Our starting design was a nanobody modelled against a HicA family toxin, from a type II toxin-antitoxin system in Actinomycetes.

Target: MPNFPACRGRELLAAVKRLGYTVTRQSGSHRTMEAPGRPRLLFSFHDNAEVPPGLVRKVLVRDIGLDVDTALDILKG

Starting nanobody: EVQLVESGGGLVQAGGSLRLSCVASGIIVSKHALAWYRQPPGNERDWVATIARSSTVYADSVKGRFTVSRDNAKNTLYLQMNSLEPEDTATYYCWDADTDIWGQGTLVTVSS

Predicted starting complex, target first:
């Protein structure tokens, strides 16, 4: 029963970069992330902001489509 | 100093296979998230695959044809490329996500 951890904004950013995402547009804390063949992601948090577990899971599992174990592995680095 | 050195590139006919190596120093490959990227001539670098501690994720364009593996005793990352197509022609780079260090690349040319 893996619960997703909360993480800092920079940690979630690093996780999606490990999957080939890059920042294509940025306005303040709002970042557009794109990767070939993957859905566009819109982040609205600063690097040091706490990202709650539900949002972490949504991005990695629901939006990107990773299984839970892979998502947790990619998040850890 | 962290250093990544790719090798194994060359000329191969379409449908062929090739294995690339990335020898690491200054890091332990089993403790880092590592990735393969490629840069086709005249284009931007494209992500190919990432290997984390226990998981590997592939770009859709290479899934089923490319396999990433590690040899921890040799501190080396491999990219096994099968069923190569001309579109796979690129300089292939190894990247350490944790240190943001890139190798110098190895050229793969796939002829029709």
């Amino acid at each position: 029963m893996p619960n997703f951890p909360a993480c800092r904004g920079r940690e979630l950013l690093a996780a999606v970069k490990r999957l080939g995402y890059t920042v294509t547009r940025q306005s303040g804390s709002h970042r557009t992330m794109e990767a070939p063949g993957r859905p566009r992601l819109l982040f609205s948090f600063h690097d040091n902001a706490e990202v709650p577990p539900g949002l972490v899971r949504k991005v990695l599992v629901r939006d990107i489509g990773l299984d839970v174990d892979t998502a947790l592995d990619i998040l850890k680095g | 100093e962290v250093q990544l050195v790719e090798s194994g590139g060359g000329l191969v006919q379409a449908g062929g296979s090739l294995r690339l190596s990335c020898v690491a120093s200054g890091i332990i490959v089993s403790k880092h998230a590592l990735a393969w990227y490629r840069q086709p001539p005249g284009n931007e670098r494209d992500w190919v695959a990432t290997i984390a501690r226990s998981s590997t994720v592939y770009a859709d364009s290479v899934k089923g044809r490319f396999t990433v593996s590690r040899d921890n005793a040799k501190n080396t990352l491999y990219l096994q490329m099968n069923s190569l197509e001309p579109e796979d022609t690129a300089t292939y780079y190894c990247w350490d996500a944790d240190t943001d260090i890139w190798g110098q690349g190895t050229l793969v040319t796939v002829s029709s």

Numbering runs sequentially along each chain, with no antibody scheme. Every structure and outcome here reflects a computer prediction, not an experiment.

The nanobody sat across two helical stretches of the target. On one, target R18 lay against binder A33 and T50, offered its backbone for a hydrogen bond with T50, and formed a salt bridge with D98 of CDR3. On the other, target D73 hydrogen-bonded to S54 and S55 of CDR2. Binder V57 rested against target L19 and L66, and framework W47 covered target L19, G20 and R38. Each variant was built from the best design so far, which I'll call the parent.

For the R53->S variant, we'd expect binding on par with the parent's. This CDR2 arginine had only grazed target D73 and G77. With serine, the backbone hydrogen-bonded to D73, and another bond reached the backbone of G77. Those bonds brought no clear benefit, so arginine stayed.

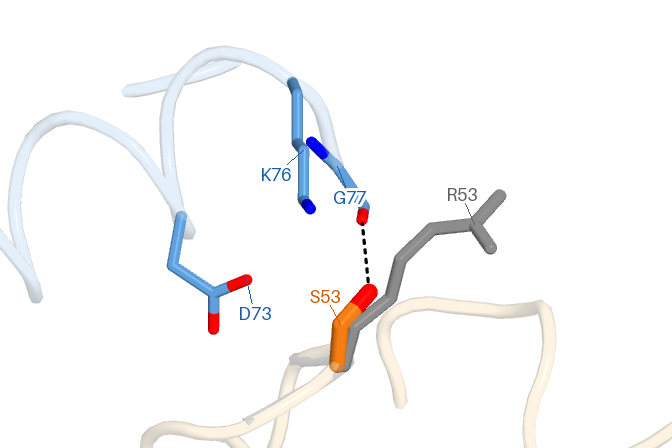
R53->S beside target D73, K76 and G77, with the old side chain in gray, the new one in orange and target residues in blue. Here and below, any dashes link polar atoms that lie close in one sampled model; the text counts only contacts that most of the models share.

Variant V57->P gave a large loss in predicted affinity. Valine had rested against target L19 and L66, whereas the proline variant could not be placed reliably. Proline removes a backbone NH and restricts the chain, which may have distorted this end of CDR2.

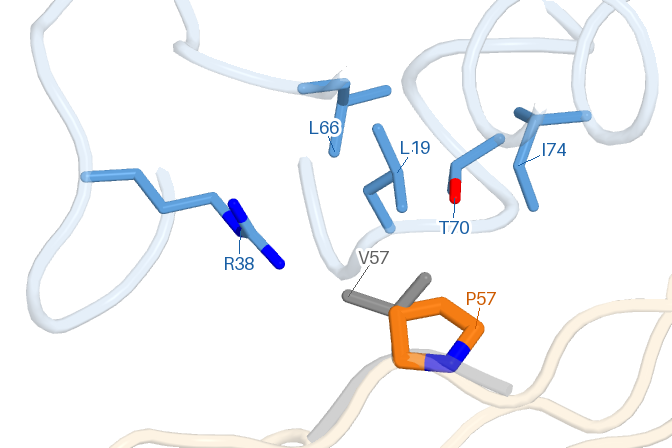
V57->P with target L19, L66 and I74.

So here's the deal with T50->P/A52->I/D98->E: it was predicted to bind far worse. The mutations replaced two binder partners of target R18 and enlarged an alanine that skimmed target D73 and I74. No dependable complex emerged, and we can't separate the three effects.

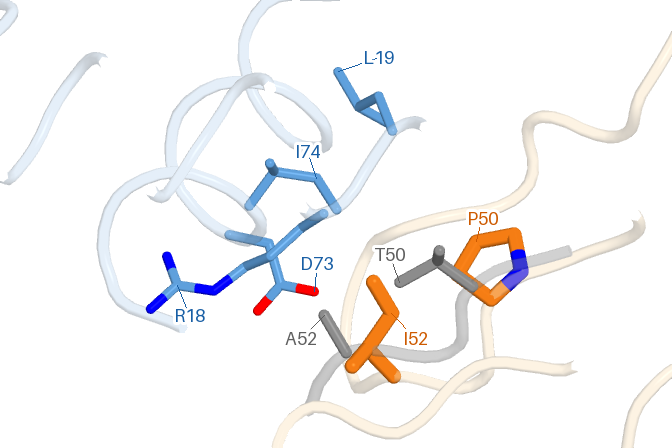
T50->P/A52->I laid onto the parent's pose, near target R18, L19, D73 and I74.

For A52->I/S54->Y/V57->S, we'd expect much weaker binding than the parent's. Its placement was uncertain too. Two bulky side chains arrived near target D73, while a small polar one replaced the valine against the target's leucines. Either crowding or lost hydrophobic contact could account for that.

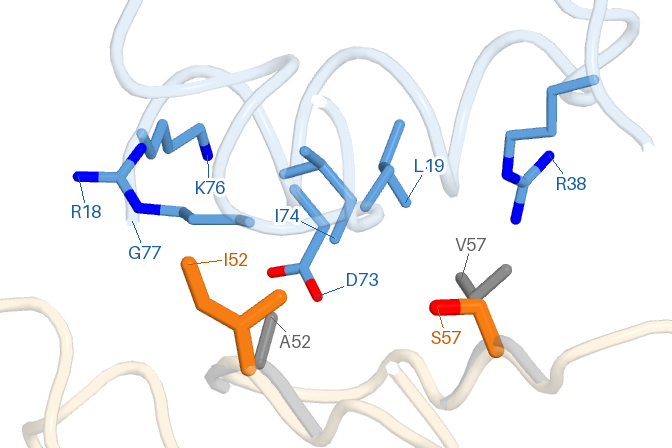
V57->S and A52->I laid onto the parent's pose, near target L19, D73 and I74.

Variant A33->I/S54->K brought a large predicted gain and became the parent. In CDR1, isoleucine kept the contact with target R18 and also reached K76. Lysine gave up serine's side-chain hydrogen bond to target D73, but kept the backbone bond and lay against that aspartate. Extra buried surface or a positive charge near an acid might have helped, though neither mutation was tested alone. In this model, binder D98 paired with target K76.

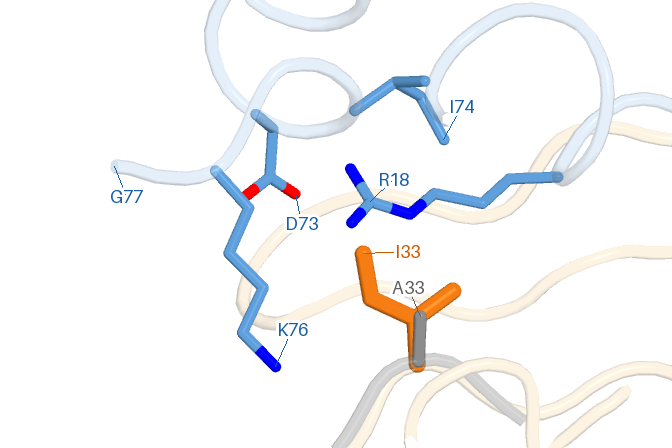
A33->I with target R18, K76 and G77.

The story with K31->I/A52->V/D98->N was plainly worse predicted binding. V52 extended the alanine's contact with target D73 to I74 and G77, and binder R53 gained contacts with D73 and G77. But position 31 lost its faint touch on target K76, and position 98 lost its salt bridge there. Binder K54 also stopped resting against target D73, and V57 left L66. The losses apparently outweighed the gains.

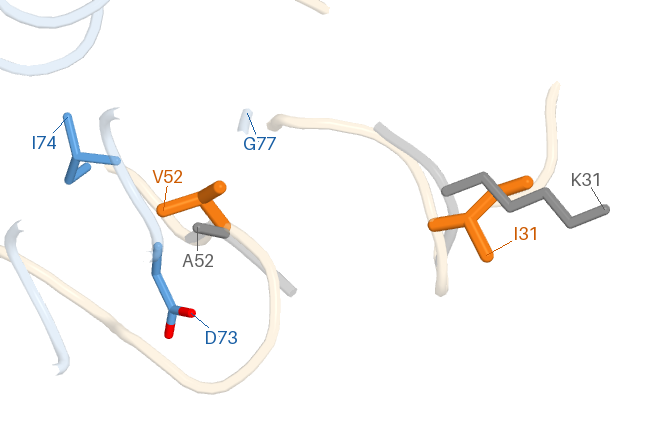
A52->V and K31->I, with target D73, I74 and G77.

For R53->H/S55->P, we'd expect binding far below the parent's, and no trustworthy arrangement was found. Histidine should have eased the like-charge encounter between binder R53 and target K76. However, S55 had bonded to target D73 through both its hydroxyl and its backbone. Proline has neither a hydroxyl nor an NH, making it the likelier culprit.

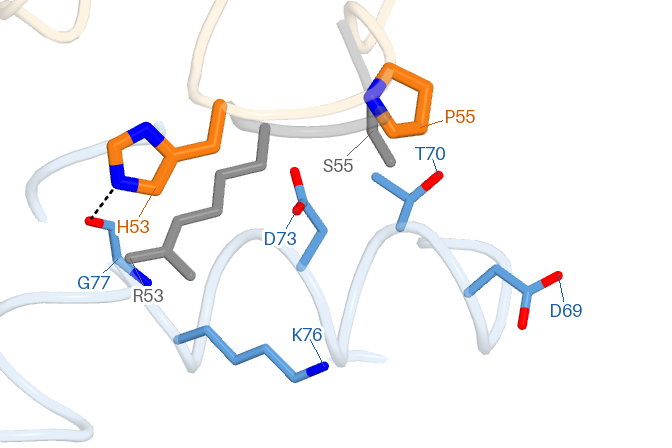
S55->P/R53->H near target T70, D73 and K76.

Variant I33->G meant a steep drop in predicted affinity. Isoleucine had leaned on target R18 and K76, while glycine only brushed R18 and G77. Binder D98 regained its salt bridge with R18, but that didn't compensate. Position 33 seemed to need some side chain, for contact or to steady the backbone.

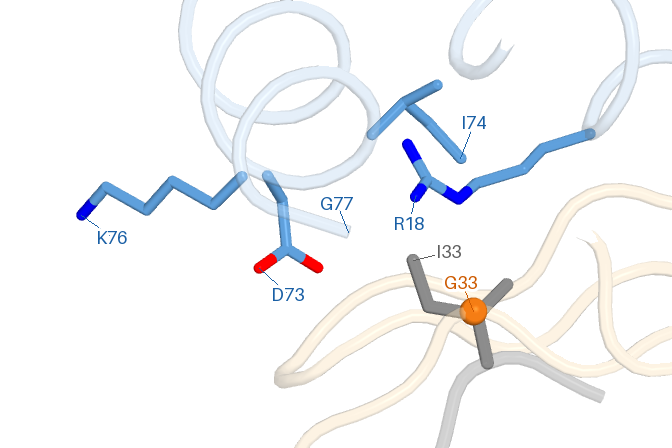
I33->G with target R18, K76 and G77.

Here's how T50->I went: it was predicted to bind far worse. Threonine had sat against target R18 and hydrogen-bonded to its backbone, and with isoleucine the model found no convincing fit. Isoleucine both removes the hydroxyl and adds bulk, so this variant alone couldn't tell us which mattered.

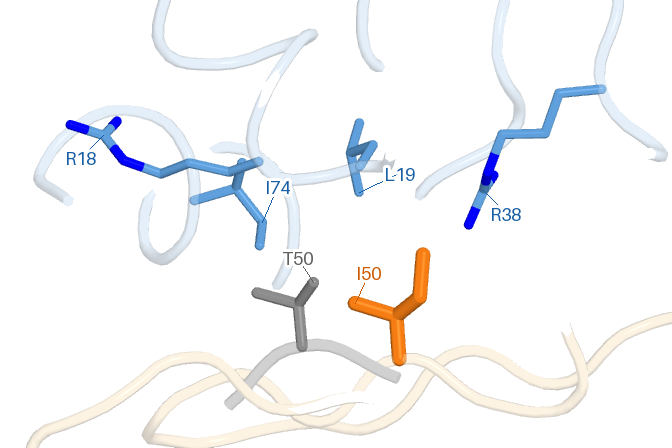
T50->I with target R18, L19 and I74.

For V57->L, we'd expect much weaker binding. Leucine kept target L19 but traded L66 for T70 and I74, and binder A52 lost its contact with target D73. The longer side chain probably nudged CDR2 out of place, so being hydrophobic wasn't enough.

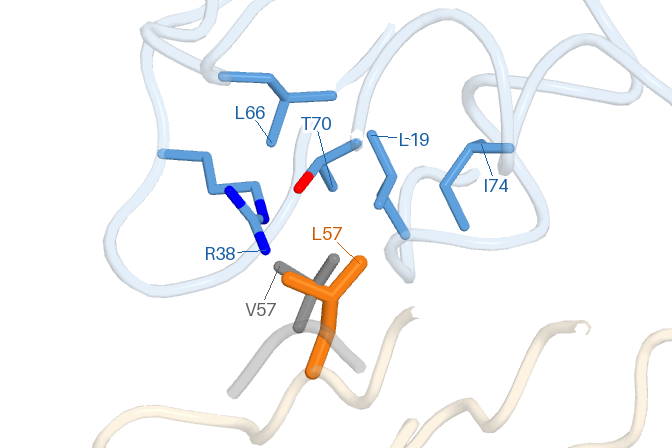
V57->L among target L19, L66, T70 and I74.

Variant S55->I showed a large predicted loss, with no reliable placement. Serine had nestled against target T70 and bonded twice to D73. Isoleucine can't supply the hydroxyl's hydrogen bond, and its branched bulk would likely crowd that acid.

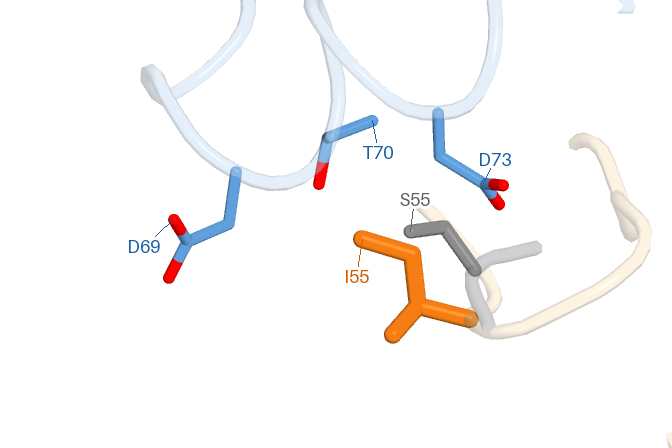
S55->I with target D69, T70 and D73.

The verdict on W95->R was that it should bind plainly worse. This CDR3 tryptophan had only skimmed target K17 and R18, and arginine skimmed just K17. Such light contacts explain little, though a positive charge may be unwelcome beside two basic residues.

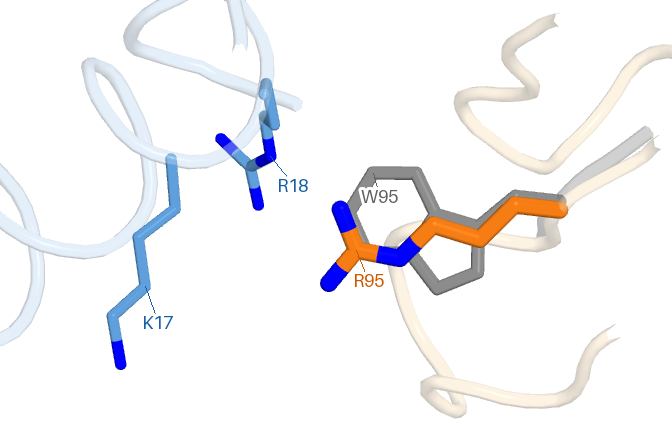
W95->R near target K17 and R18.

For T50->V, we'd expect plainly stronger binding, and it became the parent. Valine kept the contact with target R18 but lost the hydrogen bond to its backbone, which binder W47 now supplied. Valine is nearly threonine's size and shape, so the hydroxyl looked dispensable, and isoleucine's problem was probably bulk.

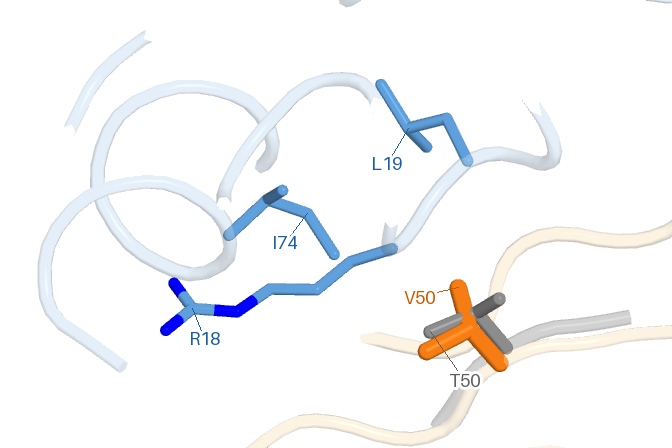
T50->V with target R18, L19 and I74.

Variant I33->V/S55->E/D98->N registered a large predicted loss and could not be positioned with confidence. In the parent, I33 lay against target R18 and G77, which D98 now only grazed. My main suspect would be glutamate, which replaced a hydrogen-bond donor to target D73 with a like charge, but it wasn't isolated.

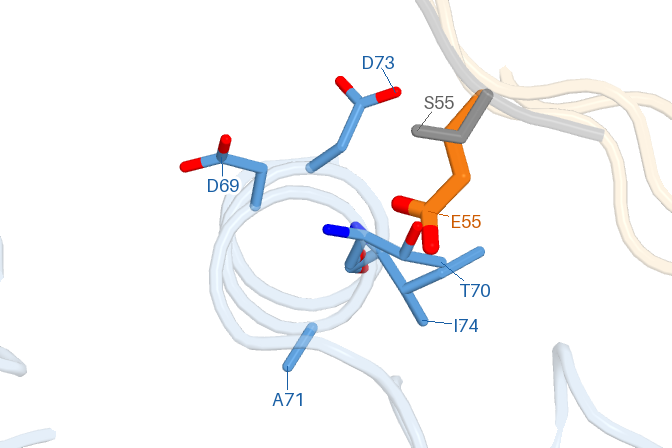
S55->E laid onto the parent's pose, near target D69, T70 and D73.

As for R53->L/S55->E, it was predicted to bind far worse, again without a settled pose. Binder R53 had hardly touched target D73, whereas S55 held it with two hydrogen bonds. The shared glutamate strengthened the case against an acid near target D69 and D73.

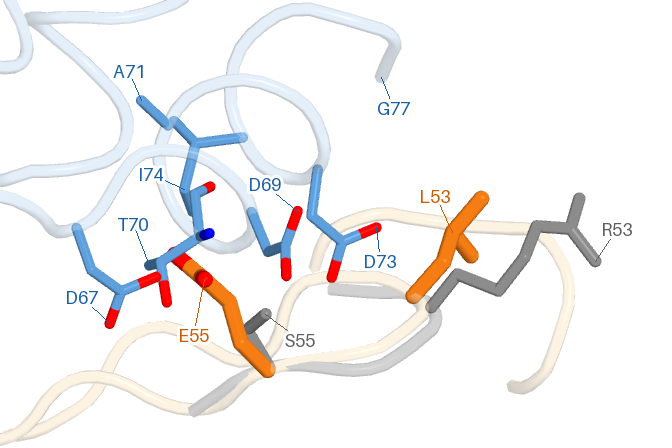
S55->E/R53->L laid onto the parent's pose, near target D69, D73 and G77.

For D98->N, we'd expect about the same binding as the parent's, so aspartate stayed. It had only brushed target R18 and G77, and asparagine brushed G77 alone. With no salt bridge to lose in this parent, the charge seemed to matter little.

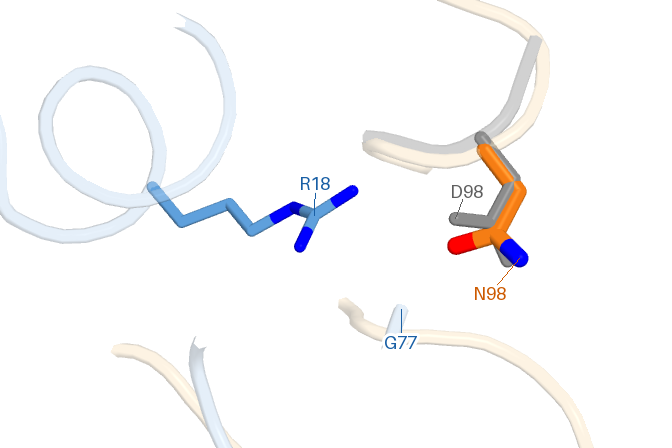
D98->N with target R18 and G77.

Variant V57->M/D98->K produced a large predicted loss and no credible complex. Methionine put a longer chain where valine had fitted against target L19 and L66, echoing the leucine variant. Lysine put a positive charge near target R18. Either could have contributed.

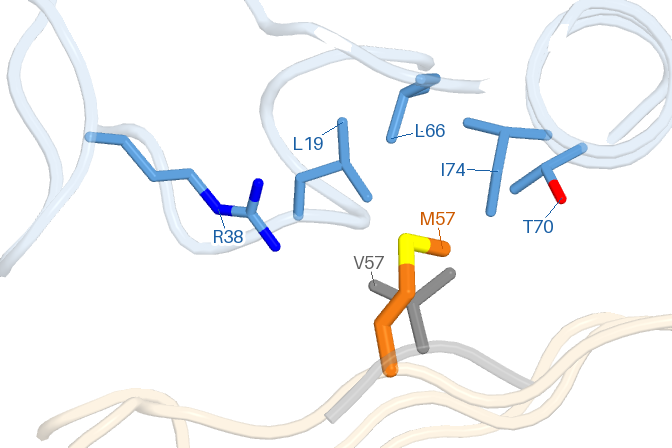
V57->M with target L19, L66 and I74.

So here's the deal with H32->N/I33->A/A52->V: it was predicted to bind plainly better, and it became the parent. Position 32 had no lasting target contact before or after. A33 kept target R18 but let go of G77. V52 spread from target D73 onto I74 and G77, while binder R53 settled against D73 and K76 and hydrogen-bonded to the backbone of G77. Shrinking position 33 may have made room for valine, which had earlier appeared in a weaker variant alongside I33, but no mutation can take sole credit.

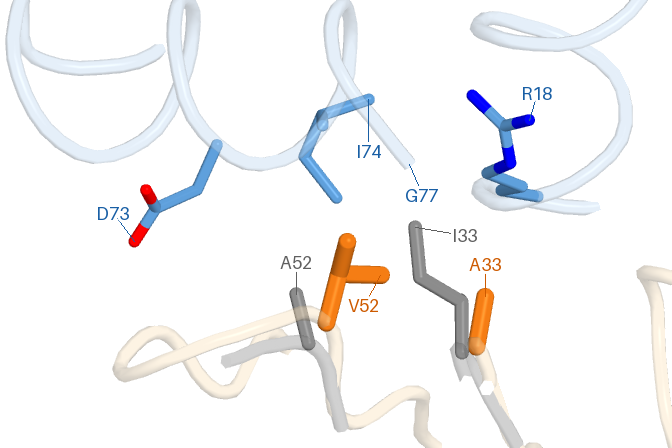
A52->V and I33->A with target R18, D73, I74 and G77.

That was the best design overall. It carried H32->N/T50->V/A52->V/S54->K, with position 33 back at alanine. Its modelled interface was confident, and its predicted binding was far stronger than the starting design's.

Final nanobody: EVQLVESGGGLVQAGGSLRLSCVASGIIVSKNALAWYRQPPGNERDWVAVIVRKSTVYADSVKGRFTVSRDNAKNTLYLQMNSLEPEDTATYYCWDADTDIWGQGTLVTVSS

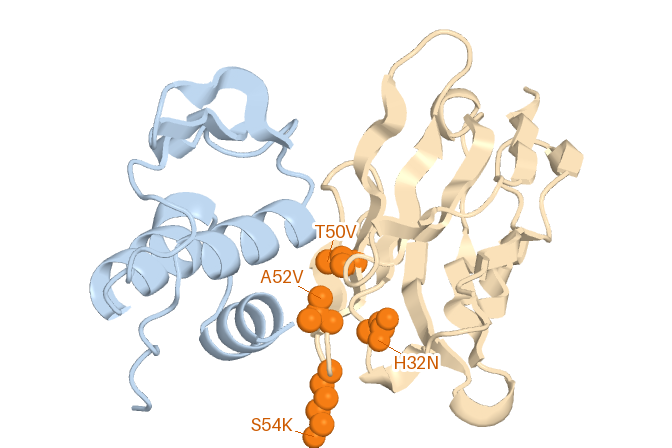
The whole final complex, with the target in pale blue, the binder in pale orange and side chains that differ from the start as orange spheres.

So what does this target want? The predictions favor a snug fit, mostly from CDR2. Around target R18 and L19, they favor compact hydrophobic side chains: valine at binder positions 50 and 57 and alanine at 33, with W47 alongside bonding to the R18 backbone. Isoleucine at 33 also served when 52 was alanine, while the best design paired A33 with V52 against target D73, I74 and G77.

At target D73, they favor hydrogen-bond donors, namely the small S55 and the backbone of position 54, with basic R53 and K54 nearby. The charge at binder position 98 looked optional once its salt bridge had gone.

They argue against proline in CDR2, side chains larger than valine at 50 or 57, bulk or negative charge at 55, glycine at 33, and arginine at 95 beside the target's basic residues.